Editing a helical minibinder against a Uma2 family endonuclease

The starting design was a 64-residue helical minibinder, and its target was a Uma2 family endonuclease from Eubacteriales, possibly a single domain of the full protein.

Target sequence: MSLPQEKKYSYADLLAWEDDPTHYELYDGQLRALSSPTDVHQLILTELLTQIHTHLRGTCRKIYPAPLDVRLFENNGDNPKNVKTVVQPDLSVACKKNGKVDTRGIHGAPDLIIEILSPSTKQYDCLIKYKLYQQAGVKEYWIVDPDKQLVLVYMLEDGQYYVPEVYTAKDIVPVGVLEDCSVDLTKVFPEE

Starting design: MSLFEQMVEVWEQLIRAVILGGSAEAFDRLKERFDRLLARYEYPDEEVYRLARKFFKLYNYMSQ

The two are predicted to dock like this:
């Protein structure tokens, strides 16, 4: 049996650090500092945000770019000291009418999360966040790989992300949780 | 663990190898393992067939 190696943190700790310019994620009390994204990451994020936002205008659903706190397992009214898991996904979609969006971000599972891979995040997005978002009940999860120009789309079925769809830079990707919304990947990956 | 579940595990390993940077030898070993599992089906159903198509779509894309 191994002993705990690190102090466990809560969302209350993150809120106390608002003066720190570093953004943090929290995984069951374990702290992770986020690094600044690259220009390619931001170009991909911008195009995805633009295409999806254009489809969402006039609906209750909103798309949010990072930074924005998503407190995946927070129930309404939970004390921040008891909130141990907080992420900042690259893009999140949630409906404002269902009471899950407040001035600090989203509590509970967004309908859609999109993570754009970087060298510092690949293992988290591929191994840890996949399981975390499945457990939280995120209905649709995208892993976007800029280097391989791939998009993996996991749909939650009976509580599991079983077998993802694979899309390449030539594809049109339907957004399963959004009616009549598709993403044209031919415009997403920069030419370099 | 069922035969289908073993195939899903190989698919998940391929995804990880693609994302995290596997060697050509690692990709070939995963393809060989997937082929052997698929060959054990006498009459694969639609679920098995769909998984095989996804696997080979990704494998072939990485081979270009």
């Amino acid at each position: 049996m191994s002993l705990p190696q690190e102090k466990k943190y809560s969302y209350a700790d993150l809120l106390a650090w608002e003066d720190d310019p570093t953004h943090y994620e929290l995984y069951d009390g374990q702290l992770r500092a986020l690094s600044s994204p690259t220009d390619v990451h931001q170009l991909i994020l911008t195009e995805l945000l633009t295409q999806i936002h254009t489809h969402l205008r006039g609906t209750c659903r909103k798309i949010y770019p990072a930074p924005l706190d998503v407190r995946l397992f927070e129930n309404n009214g939970d004390n921040p000291k008891n909130v141990k898991t907080v992420v900042q996904p690259d893009l999140s979609v949630a409906c404002k009418k269902n009471g899950k969006v407040d001035t600090r971000g989203i509590h509970g599972a967004p309908d859609l999360i999109i993570e754009i891979l970087s060298p510092s995040t690949k293992q988290y997005d591929c191994l840890i966040k996949y399981k975390l978002y499945q457990q939280a009940g995120v209905k649709e999860y995208w892993i976007v790989d800029p280097d391989k120009q791939l998009v993996l789309v996991y749909m939650l079925e009976d509580g599991q992300y079983y077998v993802p769809e694979v899309y390449t830079a030539k594809d049109i990707v339907p957004v399963g949780v959004l009616e009549d919304c598709s993403v044209d990947l031919t415009k997403v990956f920069p030419e370099e | 663990m069922s035969l289908f579940e073993q195939m899903v595990e190989v698919w998940e390993q391929l995804i990880r190898a693609v994302i995290l940077g596997g060697s050509a030898e690692a990709f070939d070993r995963l393809k060989e393992r997937f082929d052997r599992l698929l060959a054990r089906y006498e009459y694969p159903d639609e679920e098995v067939y769909r998984l095989a198509r996804k696997f080979f779509k990704l494998y072939n894309y990485m081979s270009q």

All structures and binding outcomes here were predicted by computer, and none was measured.

The binder met the target with helices 1 and 3. On helix 1, Phe4, Trp11 and Ile15 lay along the target's Tyr162 to Val166 stretch, and the backbone of Val18 hydrogen-bonded to target Lys148. Binder Arg16, Ile19 and Leu20 reached the target helix running from Lys122 to Leu127. On helix 3, Leu51, Leu58 and Met62 rested against target Val163, Leu150 and Lys148, respectively. Binder Lys54 and Lys57 formed salt bridges with target Glu165 and Asp171, and Tyr61 hydrogen-bonded to the target backbone. Each variant was made from the best design up to that point, called the parent, and compared with it.

1. Following I19T/Y61I, the complex was predicted to be much less stable. On binder helix 1, Thr19 kept the contacts of Ile19 with target Leu117 and Cys126 but no longer reached Asp145. On helix 3, Ile61 still lay against target Leu150 and Thr168, but it could not make the hydrogen bonds that Tyr61 had made to the backbone of Lys148 and Gln149. Either those missing bonds or a smaller, more polar residue at 19 could have been responsible. The parent was kept.

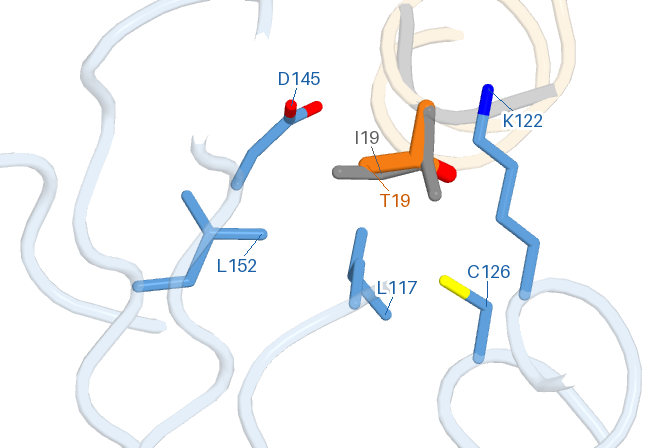
I19T, with the old side chain in gray, the new one in orange, and target residues including Leu117, Cys126 and Asp145 in blue. In every panel, a dashed line is a polar contact in that particular model; the discussion ignores those that don't recur across predictions.

2. Given Y61N, the variant was expected to fall short of the parent in binding. Binder Asn61 lost the hydrogen bonds to the backbone of target Lys148 and Gln149 and only grazed Leu150 and Thr168. Asparagine can hydrogen-bond, but it was probably too short to do so here or to fill the space left by the ring. A new contact between binder Lys54 and target Pro164 did not compensate, and the edit was dropped.

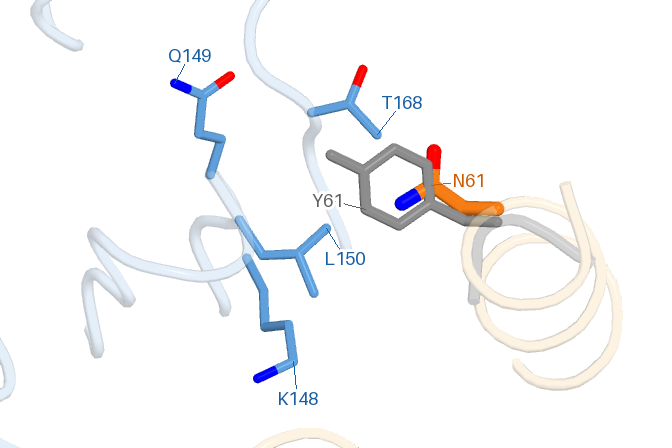
Y61N, shown with target Lys148, Gln149, Leu150 and Thr168.

3. Placed in the parent, K54L/Y61H seemed strongly favorable to predicted binding. Binder Lys54 had touched target Val163 and paired with Glu165, whereas Leu54 lay against Glu165 and Val166. Binder Arg50 took over the salt bridge to Glu165 and hydrogen-bonded to the backbone of Val163, while Lys57 gained contact with Val166. His61 kept the hydrogen bond to the target's Lys148 backbone and the contacts with Leu150 and Thr168, giving up the bond to Gln149. Leucine plausibly added nonpolar cover while histidine preserved a ring able to hydrogen-bond, but neither edit could be credited alone. This variant became the parent.

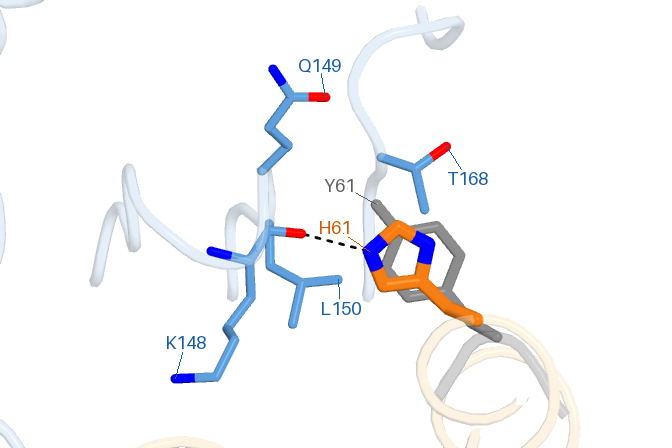
Y61H, shown with target Lys148, Gln149, Leu150 and Thr168.

4. The L20F/K57D variant was set against the parent, and its predicted binding was far inferior. Binder Phe20 touched target Lys122 and Gln123, as Leu20 had. Asp57 held no lasting contact, forfeiting the salt bridge to target Asp171 and both the backbone hydrogen bond and the packing at Val166. Binder Leu54 and Leu58 also lost Val166, although the Ile19 backbone gained a hydrogen bond to target Lys122. Placing a negative charge near Asp171 was the likelier cause, but it was not tested alone. Both edits were discarded.

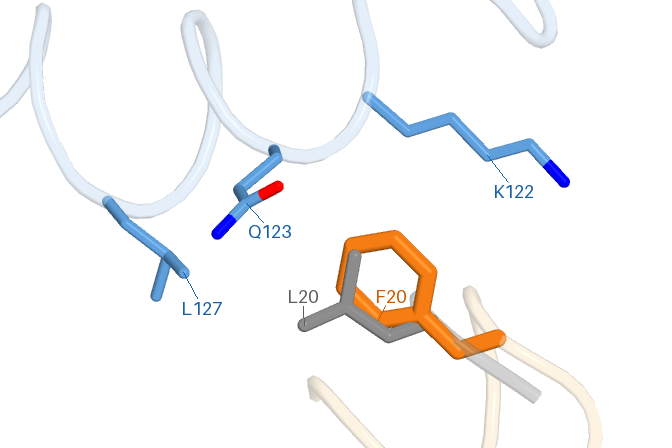
L20F, shown with target Lys122, Gln123 and Leu127.

5. Carrying E46A, the modelled complex appeared about as stable as the parent's. Neither glutamate nor alanine at this position on binder helix 3 had a persistent contact with the target, so removing the charge presumably left the interface undisturbed. The parent stayed.

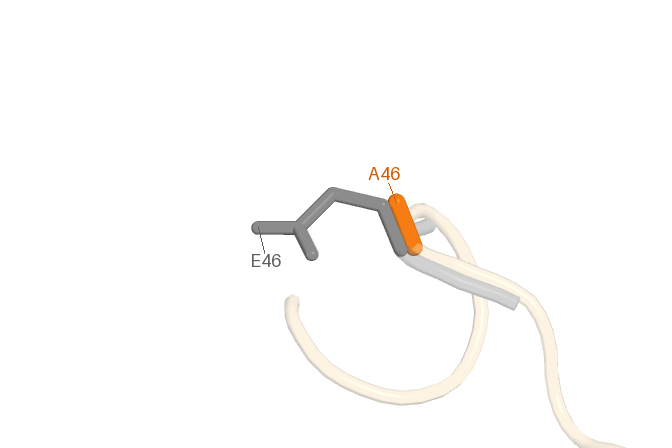
E46A, with no target residue near enough to be drawn.

6. Following F27L, the computed stability of the complex was essentially unchanged. The position lay on binder helix 2, and neither side chain engaged the target. Leucine kept the site hydrophobic and was apparently tolerated, but it was not adopted.

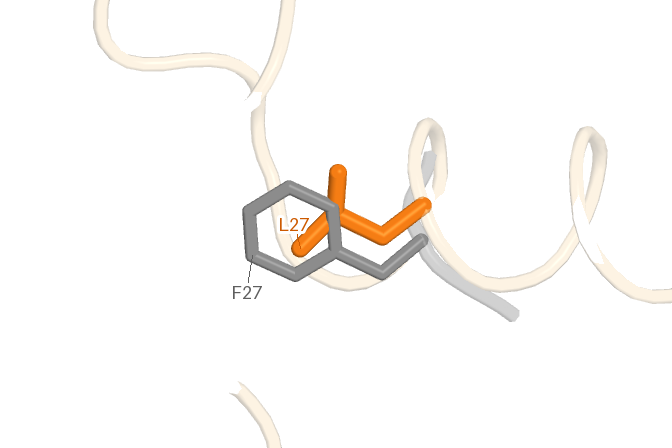
F27L, with no target residue within drawing range.

7. Given E47A, the variant was expected to roughly equal the parent in binding. Like its neighbor on binder helix 3, Glu47 had no consistent partner on the target, and alanine found none either. The edit was not carried forward.

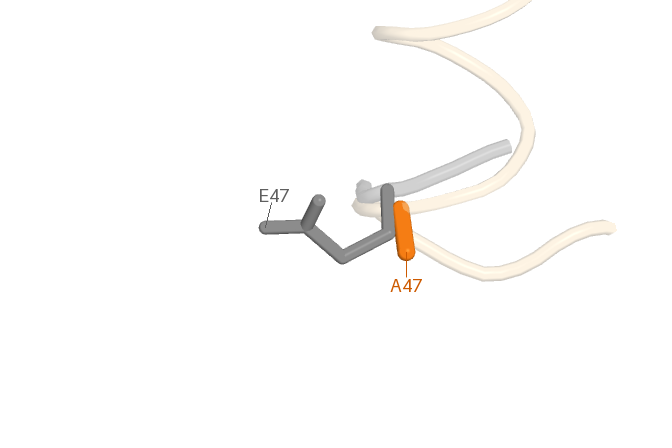
E47A, shown without target residues because none lies close by.

8. V18P, placed in the parent, seemed highly unfavorable to predicted binding. The backbone hydrogen bond from binder Val18 to target Lys148 gave way to simple contact. Binder Lys57 also lost its packing against target Val166, while the Ile19 backbone gained a bond to target Lys122. Proline has no amide hydrogen and constrains the backbone, so it may have distorted this end of helix 1. Valine was retained.

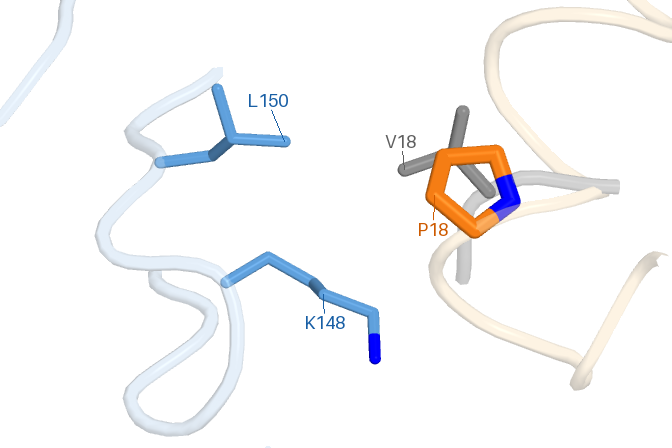
V18P, shown with target Lys148 and Leu150.

9. The K57R variant was compared with the parent, and its computed binding was inferior. Binder Arg57 preserved the salt bridge to target Asp171 and the hydrogen bond to the Val166 backbone, but it no longer packed against Val166. Binder Val8 also lost touch with target Val163. Charge alone was apparently not enough, and the slimmer lysine may have fitted better along the strand. The parent was kept.

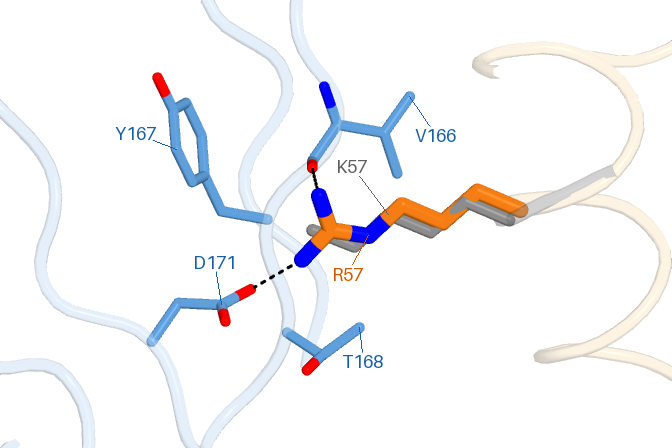
K57R, shown with target Val166, Tyr167, Thr168 and Asp171.

10. Carrying L51E, the modelled complex appeared far less stable than the parent's. Glu51 on binder helix 3 still touched target Val163, and the only contact lost was between binder Leu20 and target Lys122. The size of the drop probably reflected chemistry, since a carboxylate pressed against valine sheds water without gaining a polar partner. The edit was rejected.

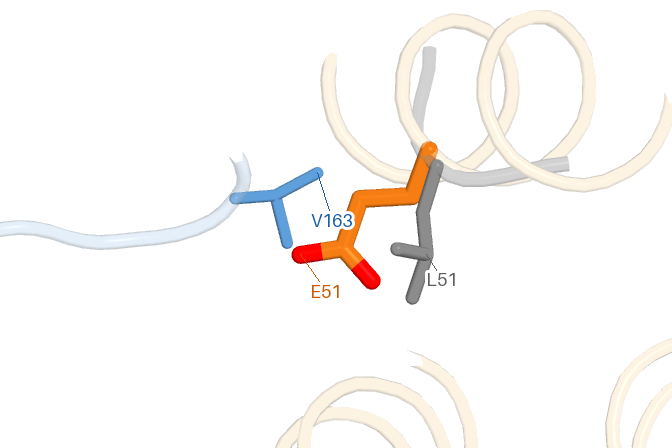
L51E, shown with target Val163.

11. Following R16I/R50N, the complex was predicted to be about equally stable. Binder Ile16 lay against target Leu127 as Arg16 had, suggesting that this contact needed carbon bulk more than charge. Asn50 gave up the salt bridge to target Glu165 and the hydrogen bond to the Val163 backbone. Either those bonds contributed little or isoleucine offset their loss. The parent was unchanged.

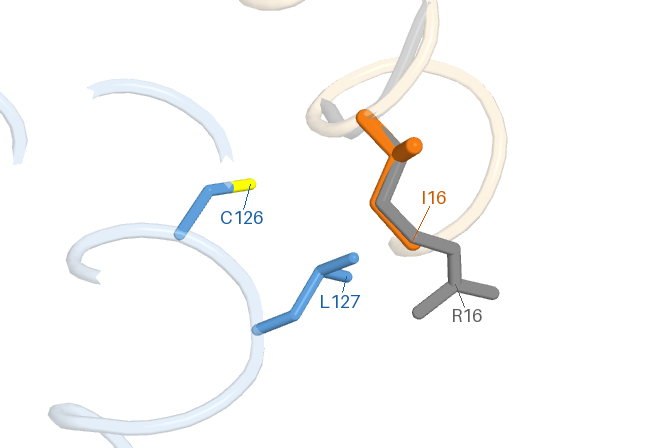
R16I, shown with target Cys126 and Leu127.

12. Given R16A/L54A, the variant was expected to bind less well than the parent. Binder Ala16 scarcely reached target Leu127. Ala54 only brushed Val163, Pro164 and Val166, where leucine had sat against Glu165 and Val166. Binder Val8 and Leu20 also lost target Val163 and Lys122, respectively. Both truncations thinned the packing, and their shares of the loss could not be separated. Neither was kept.

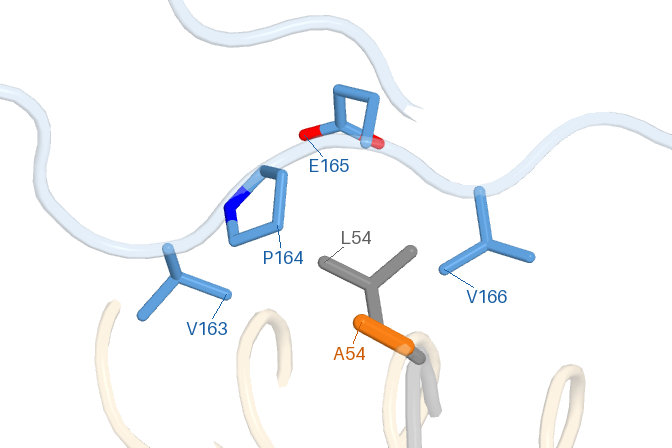
L54A, shown with target Val163, Pro164, Glu165 and Val166.

13. In the parent, W11F seemed favorable to predicted binding. Phe11 on binder helix 1 touched the same target residues as Trp11, namely Val163, Pro164 and Val166, so the contacts did not explain the gain. The smaller, wholly nonpolar ring may have settled more easily on this hydrophobic patch. This variant became the parent.

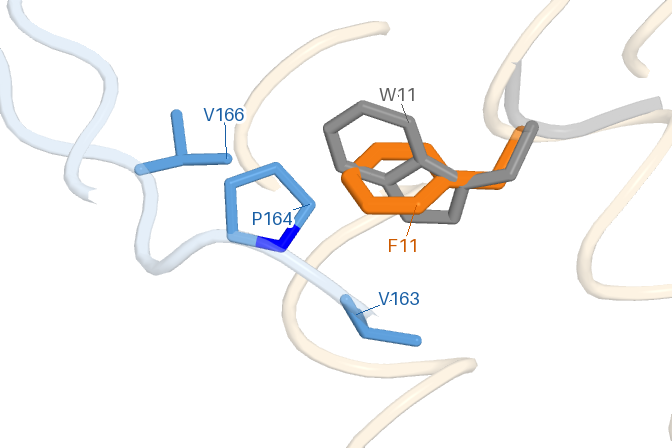
W11F, shown with target Val163, Pro164 and Val166.

14. Set against the parent, the V18A/L58F variant was inferior in predicted binding. Binder Ala18 lost the backbone hydrogen bond to target Lys148 and made only glancing contact. Phe58 added target Leu152 to the Leu150 and Val166 contacts of Leu58, and binder Met62 gained Leu150. However, binder Phe4 lost target Tyr162 and Phe11 lost Pro164. The larger ring may have displaced helix 1, or alanine may have loosened it. Both edits were dropped.

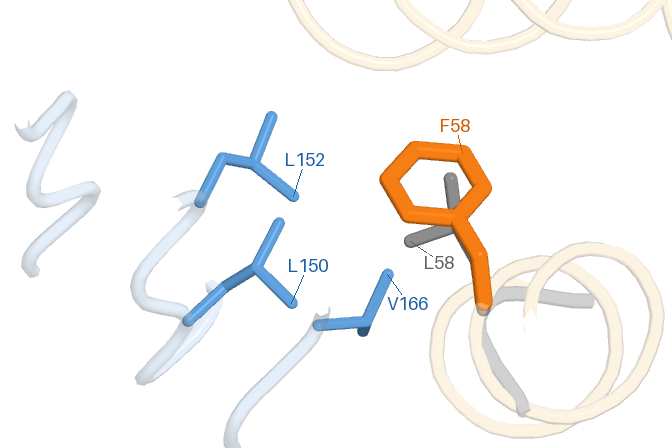
L58F, shown with target Leu150, Leu152 and Val166.

15. Carrying F27L/L51V, the modelled complex appeared about as stable as the parent's. Binder Leu27 again stayed clear of the target, and Val51 kept the contact with target Val163. Binder Ile19 traded target Lys122 for Gln123, and Phe11 lost Pro164. Together with the glutamate result, this suggested that nonpolar character mattered more than exact size at position 51. The parent stayed.

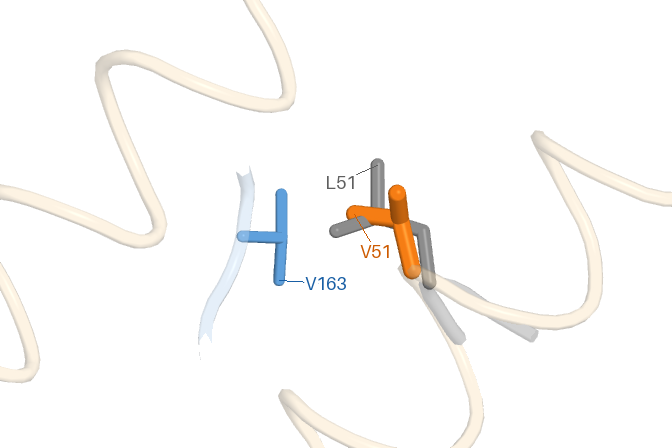
L51V, shown with target Val163.

16. Following V18P, now in the parent containing Phe11, the complex was predicted to be much less stable. Binder Pro18 again lost the backbone hydrogen bond to target Lys148, and this time it hardly touched that residue. The repeated result supported the inference that this site needed an undistorted backbone. The edit was discarded.

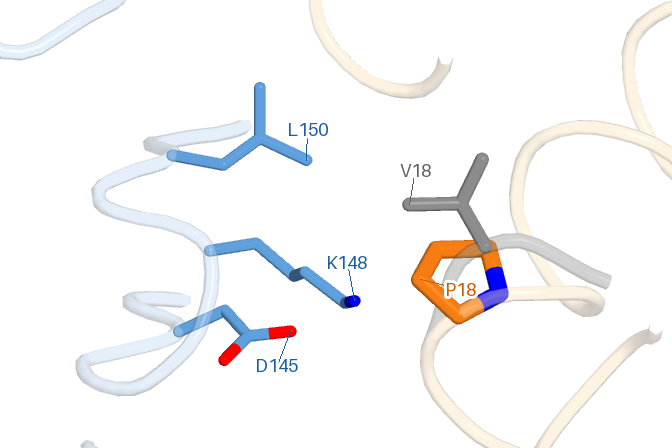
V18P, shown with target Asp145, Lys148 and Leu150.

The best design overall was variant 13, which carried W11F/K54L/Y61H. It was predicted to bind far better than the starting design, and its interface was modelled with confidence.

Final design: MSLFEQMVEVFEQLIRAVILGGSAEAFDRLKERFDRLLARYEYPDEEVYRLARLFFKLYNHMSQ

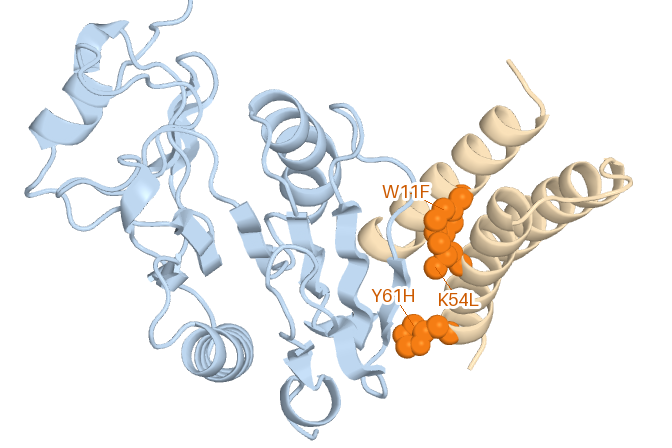
The whole final complex, with the target in pale blue, the binder in pale orange and the side chains changed by W11F/K54L/Y61H as orange spheres.

Against this target, the predictions favored nonpolar cover over Val163, Pro164, Val166 and Leu150, supplied by binder Phe11, Leu51, Leu54 and Leu58 with support from Val8 and Ile15. Phenylalanine was preferred to tryptophan at 11, and valine was tolerated at 51. Binder Ile19 and Leu20 covered the target's Leu117, Lys122, Gln123 and Cys126, and either arginine or isoleucine at 16 reached Leu127.

The favored polar anchors were binder Lys57, facing target Asp171 and the Val166 backbone, the Val18 backbone bond to target Lys148, and a hydrogen-bonding ring at 61, histidine in the best design. Binder Arg50 and Arg53 paired with target Glu165, although Arg50 appeared replaceable alongside R16I. The edits at binder positions 27, 46 and 47 made little difference.

The predictions argued against proline at 18, glutamate at 51, arginine at 57 and asparagine at 61. They also disfavored I19T/Y61I, L20F/K57D, R16A/L54A and V18A/L58F as pairs, which counseled caution about shrinking interface side chains, crowding the packed surface or placing an acid near target Asp171.